The target is an ANR family transcriptional regulator from Pasteurellaceae, or possibly one domain of it. Its binding site spans helices, a short connecting loop and the C-terminal tail.

Target sequence: MNKNINNFNRFKYYSEQAAKNERCGELQDAKEQWAIAELNAPGVKNREWCKYRAKFCERVLSKPF

The binder is a nanobody, with three binding loops, CDR1 to CDR3.

Starting sequence: QVQLVESGGGSVQAGGSLRLSCVASGDTSSIFRVGWFRQAPGKEREGVAALRISGGITYYADSVKGRFTVSLDNAKNTVYLQMNSLKPEDTALYYCAAMLKLKSVYEPRGEYKYWGQGTQVTVSA

Folding the sequences together gives this model.
């Protein structure tokens, strides 16, 4: 069965939404979307990038200074 | 580009109150968070209070919790720092600073890029 006939690319969708939310300052949403993107990442580099961005969002949210 | 101007500093006796103002101009819609910092002579600059524009979430250093309150007036593009029960150790040059929303996901810093010139607060015993 060809999953691509009716499916969207989850990694692309969530990573793009996460990046958009980062730029808009919606860092809680961005963090959550990076975590979803991580679960759908096609390789180690993309997976580690998603982890890194989620940690960055959390750091900014939790460390005001 | 964001410009910040502080005002409201002055001299008060211990136990007194002051309200500082931080007026923002320029590209104010790009601001993610405004922070208040202070620096006493011979000491490192330290964070005092901060306000995240979206949601109005506030943060305070332990040394000022319960005494200082940060607030926002969106109509005036102004962030206030209400300082009550002032102590001599609160004497410092007070700055407001702005952290912007990110322009690119590859930008590694979530730093306060824009700073005012500061307003002096002096608390006498």
């Amino acid at each position: 069965m060809n999953k691509n006939i009716n499916n969207f690319n989850r990694f692309k969708y969530y990573s793009e939404q996460a990046a958009k939310n980062e730029r808009c300052g919606e860092l809680q949403d961005a963090k959550e979307q990076w975590a979803i993107a991580e679960l759908n990442a096609p390789g180690v580099k993309n997976r580690e990038w998603c982890k890194y961005r989620a940690k960055f969002c959390e750091r900014v949210l939790s460390k005001p200074f | 580009q964001v410009q910040l101007v502080e005002s409201g500093g002055g001299s008060v006796q211990a136990g007194g109150s002051l309200r500082l103002s931080c007026v923002a101009s320029g590209d104010t819609s790009s601001i993610f968070r405004v922070g208040w910092f202070r620096q006493a002579p011979g000491k490192e600059r330290e964070g005092v209070a901060a306000l995240r524009i979206s949601g109005g979430i506030t943060y305070y250093a332990d040394s000022v919790k319960g005494r200082f309150t940060v607030s926002l007036d969106n109509a005036k593009n102004t962030v206030y720092l209400q300082m009550n029960s002032l102590k001599p150790e609160d004497t410092a040059l007070y700055y407001c600073a702005a952290m912007l929303k990110l322009k690119s996901v590859y930008e590694p810093r979530g730093e306060y890029k824009y700073w005012g010139q500061g307003t002096q607060v002096t608390v006498s015993a």

Numbering runs sequentially along each chain, without an antibody scheme. All structures and binding outcomes here are computed, not measured. Each variant is built on, and compared with, the best so far: the working design.

Following F32→H + L102→P + Y112→W, the complex shows greatly impaired predicted binding. Originally, binder F32 rests against target G25, L27 and V60, binder L102 against target E22 and F56, and binder Y112 against target P64. The variant has no reliable pose, and the three effects cannot be separated.

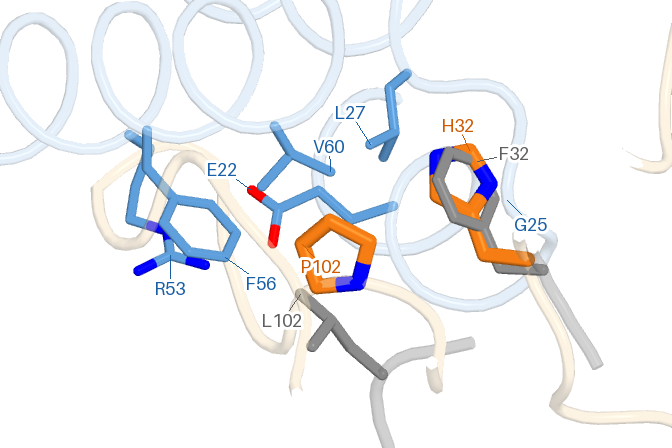
F32→H and L102→P overlaid on the earlier pose near target E22, L27, F56 and V60, with old side chains gray, new ones orange and target residues blue. Dashes in these pictures mark polar contacts in a single prediction; the text follows the consensus of the predictions, so the two can differ.

Once V105→E is in CDR3, affinity is expected to be lower. The valine touches target A19 while its backbone hydrogen-bonds to target R53. No dependable pose emerges for glutamate, whose charge probably suits the nonpolar alanine poorly.

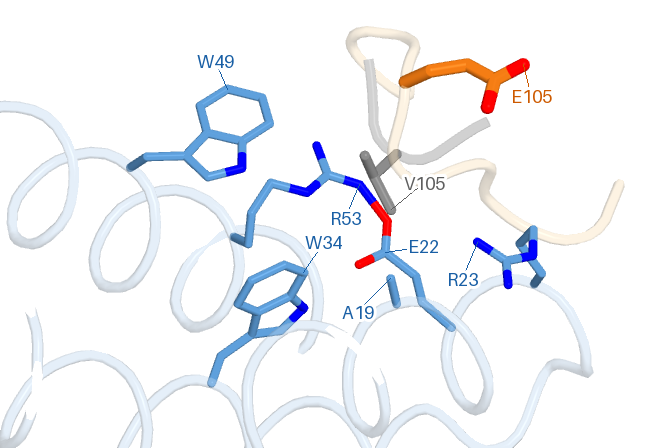
V105→E near target A19, W34 and R53.

In the computational screen, S54→G + Y59→H + K103→M is predicted to weaken binding. Binder S54 hydrogen-bonds to target E26, binder Y59 lies against target P64, and binder K103 grazes target R23. Losing the serine hydroxyl could matter, but the pose is uncertain and no mutation is isolated.

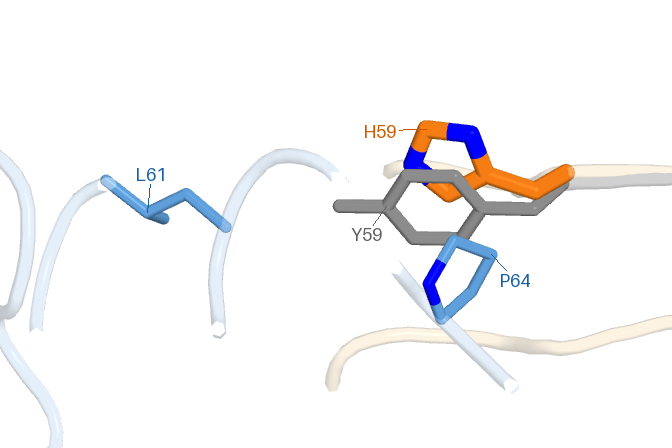
Y59→H overlaid on the earlier pose beside target L61 and P64.

With F32→W + R33→V + Y106→D, modelled binding is severely impaired. Binder F32 grows bulkier, and the other mutations remove the arginine that hydrogen-bonds to target V60's backbone and the tyrosine touching target W49. Without a trustworthy pose, any could be responsible.

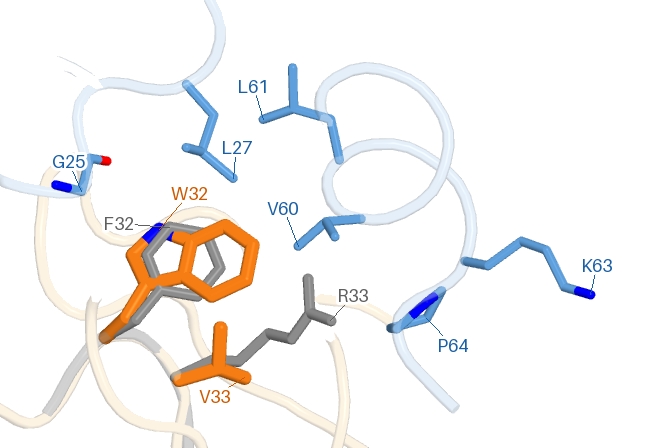
F32→W and R33→V overlaid on the earlier pose near target L27, V60 and P64.

With F32→L alone, expected affinity falls, and the pose is uncertain. Leucine is still hydrophobic, so the target's G25, L27 and V60 patch seems to favor the broad, flat ring of this CDR1 phenylalanine.

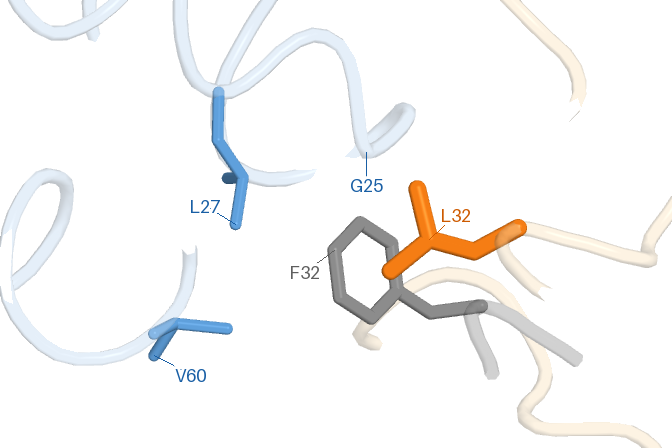
F32→L beside target G25, L27 and V60.

F32→G is predicted to weaken binding greatly, again without a reliable pose. Glycine offers that patch no side chain and loosens the loop. The larger penalty suggests that leucine preserves part of the packing.

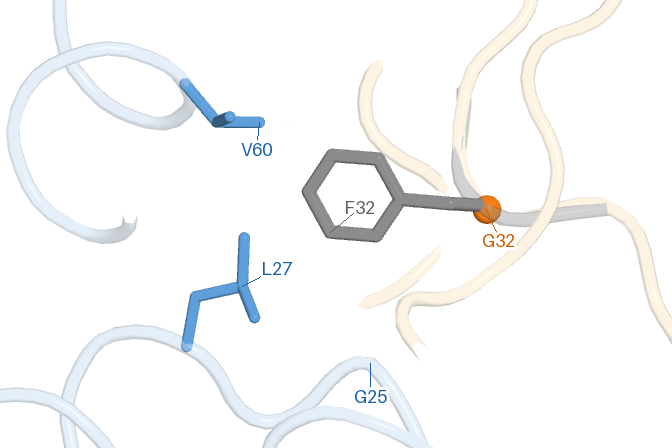
F32→G overlaid on the earlier pose near target G25, L27 and V60.

Following R33→K in CDR1, predicted binding is badly impaired. The arginine bonds to target V60's backbone and leans on target P64; the lysine variant cannot be placed confidently. Both are positive, so arginine's reach and flat, hydrogen-bonding tip probably matter beyond charge.

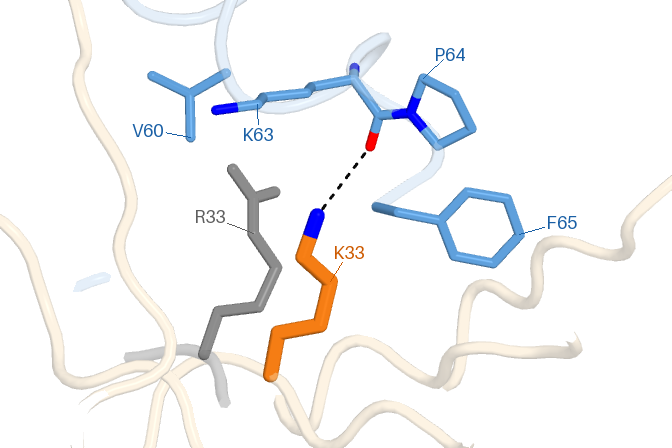
R33→K near target V60, P64 and F65.

Once V34→I + R109→K + G110→L are in the sequence, computed affinity is higher, and this becomes the working design. Binder position 34 makes no steady target contact either way, and 109 still only brushes target F56. In CDR3, G110 also skimmed target F56, whereas leucine settles against target V60. That hydrophobic contact plausibly outweighs binder Y112 losing its packing on target P64, though no mutation is tested alone.

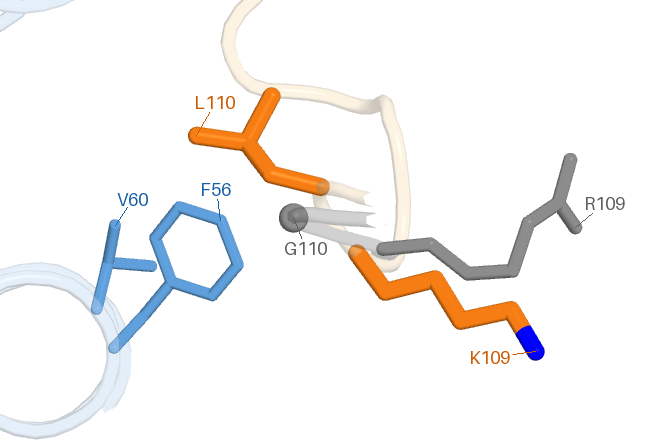
G110→L and R109→K beside target F56 and V60.

S29→F + Y106→G + K109→Y is predicted to weaken binding. Binder position 29 still has no steady contact, and 109 remains marginal. Binder Y106's packing on target W49 gives way to glancing contacts, a possible cost of removing the ring. The backbone hydrogen bond to target R53 also shifts from binder V105 to E107.

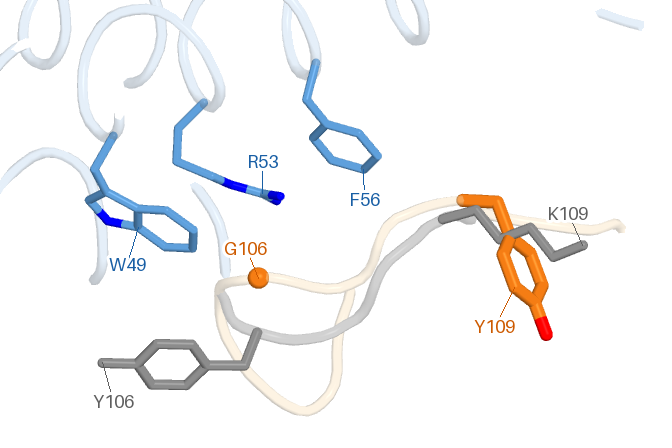
Y106→G and K109→Y near target W49, R53 and F56.

After G56→R + K109→R + L110→E, modelled binding is much poorer. Binder positions 56 and 109 contribute little contact before or after. Glutamate at 110 gives up target V60, lying against target F56 and forming a salt bridge with target R59. An exposed charge pair may be poor compensation for hydrophobic packing, although the other mutations could contribute.

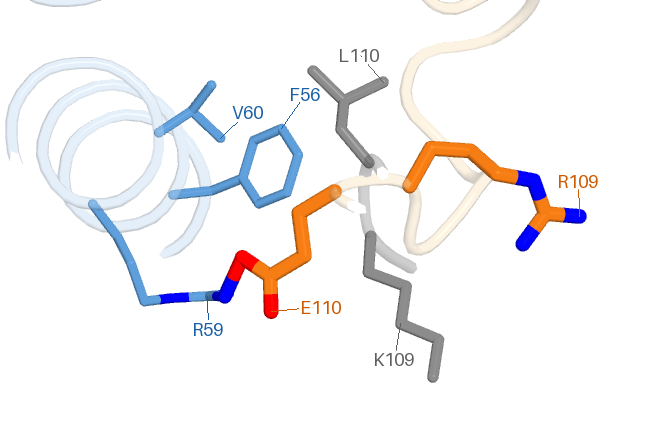
L110→E and K109→R near target F56, R59 and V60.

With Y59→Q in CDR2, expected affinity is much higher, and the mutation is carried forward. In the working design the tyrosine hydrogen-bonds to target L61's backbone and touches target P64, and glutamine does both too. Binder Y112 regains its packing on target P64. The slimmer side chain may let the tail settle better, but the contacts do not fully explain so large a gain.

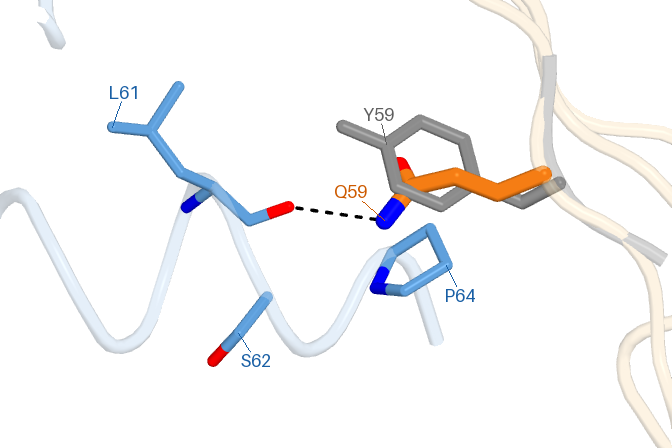
Y59→Q beside target L61, S62 and P64.

The screen predicts that S54→Y weakens binding sharply. This CDR2 serine hydrogen-bonds to target E26, and the variant has no dependable pose. Tyrosine keeps a hydroxyl but holds it much farther out, on a ring that probably crowds the target's loop.

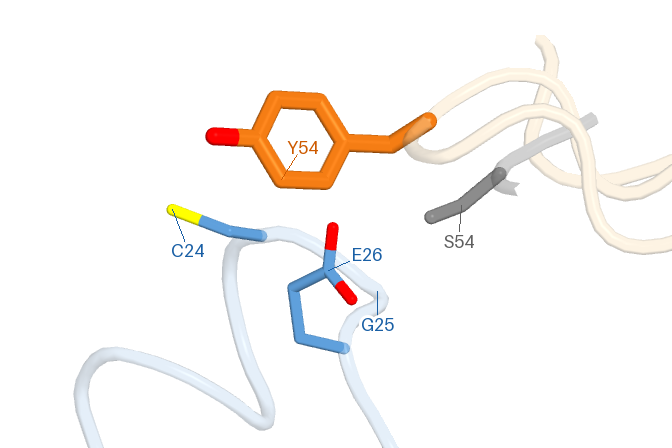
S54→Y beside target C24, G25 and E26.

Following L102→P alone, predicted binding improves, and the working design takes the proline. It keeps leucine's contacts with target E22 and F56 and adds target L27, while binder L110 now also packs against target F56. Proline may stiffen CDR3 in a suitable shape. The same mutation appeared in the first variant, whose loss may therefore reflect its companions or the different background.

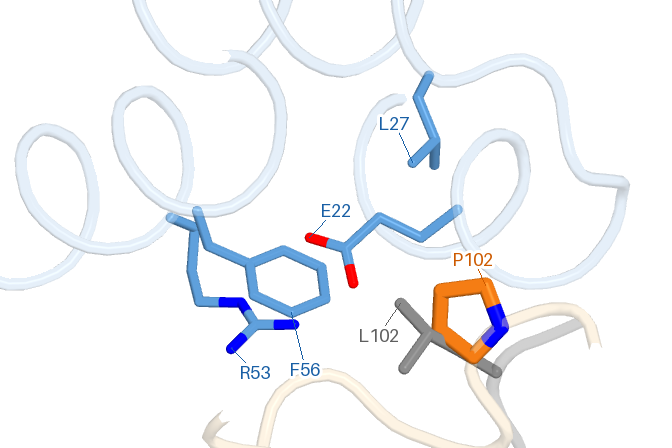
L102→P among target E22, L27 and F56.

Once R52→G is in CDR2, computed affinity is far lower and the pose unreliable. The arginine lies against target L61, a reminder that a charged residue can pack through its hydrocarbon stem. Glycine removes that surface and may loosen the loop.

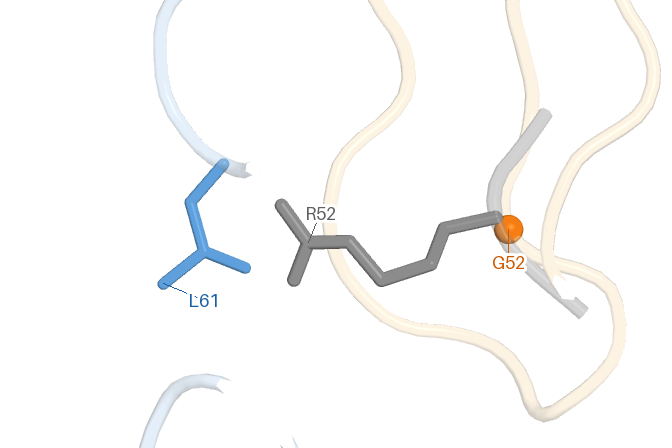
R52→G overlaid on the earlier pose beside target L61.

Y112→D is predicted to weaken binding greatly. This CDR3 tyrosine both packs against target P64 and hydrogen-bonds to its backbone. No reliable pose results with aspartate, which is probably too short and too polar to do either job.

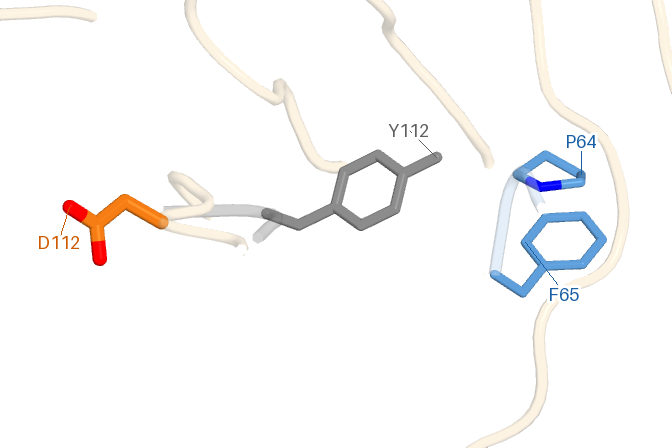
Y112→D overlaid on the earlier pose near target P64 and F65.

With L110→F, the complex shows severely impaired modelled binding. Phenylalanine keeps target F56 and V60 and reaches target L27, and binder P108 picks up target R53. However, binder P102 loses target L27, binder V105 loses its contact with target W34, and binder E107 loses its backbone bond to target R53. The larger ring apparently makes room by displacing the rest of CDR3.

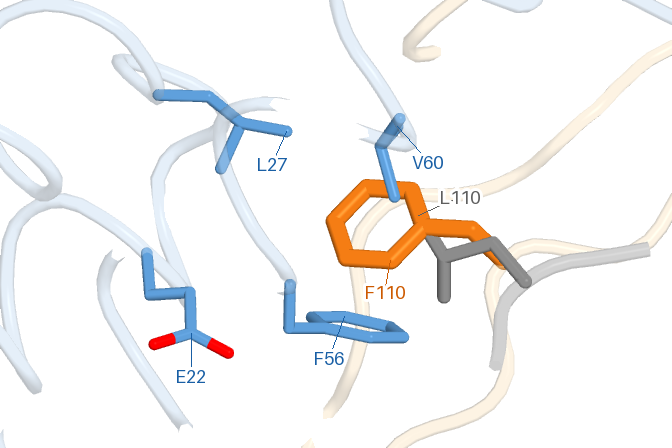
L110→F among target L27, F56 and V60.

After S54→A + V105→I + E107→R, expected affinity is much lower. Alanine cannot hydrogen-bond to target E26. Isoleucine keeps target A19 and W34 and adds E22, but the backbone bonds to target R53 vanish from both binder positions 105 and 107. Binder P102 leaves target L27 and F56, although binder P108 gains the latter. The lost hydrogen bonds and packing could each contribute.

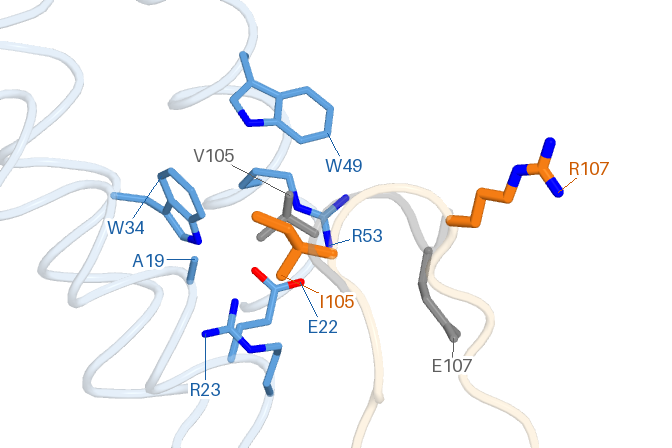
V105→I and E107→R near target A19, E22, W34 and R53.

The best design overall carries V34→I + Y59→Q + L102→P + R109→K + G110→L. It is predicted to bind far better than the start, with a confidently modelled interface.

Final sequence: QVQLVESGGGSVQAGGSLRLSCVASGDTSSIFRIGWFRQAPGKEREGVAALRISGGITQYADSVKGRFTVSLDNAKNTVYLQMNSLKPEDTALYYCAAMLKPKSVYEPKLEYKYWGQGTQVTVSA

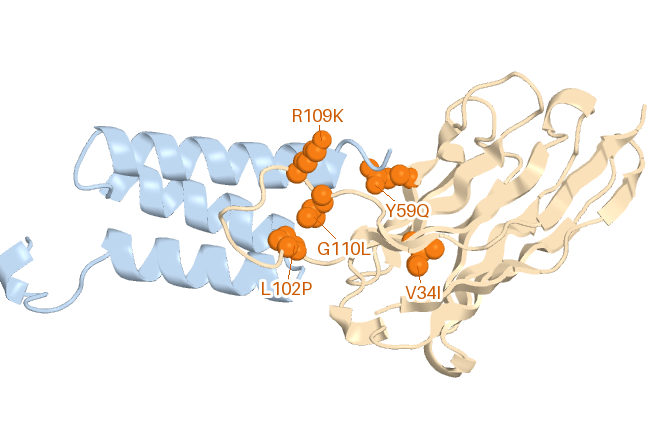
The final complex, with the target pale blue, the binder pale orange and side chains differing from the start as orange spheres.

The predictions favor close-fitting hydrophobic cover for the target's L27, F56 and V60: phenylalanine at binder position 32, proline at 102 and, at 110, leucine over a larger ring. Along the target's C-terminal stretch, they favor side chains that both pack and hydrogen-bond to backbone, namely binder R33, Q59 and Y112 around target P64. Binder R52 covers target L61, while framework F37 and CDR2 A50 meet target F65. Elsewhere, they favor a small hydrogen-bond donor at binder 54 for target E26, and valine at binder 105 against target A19 and W34, with the CDR3 backbone bonded to target R53.

They disfavor replacing nonpolar or aromatic contacts with acidic residues, stripping packing side chains down to glycine, adding bulk at binder 54 or 110, and treating lysine as equivalent to arginine at binder 33.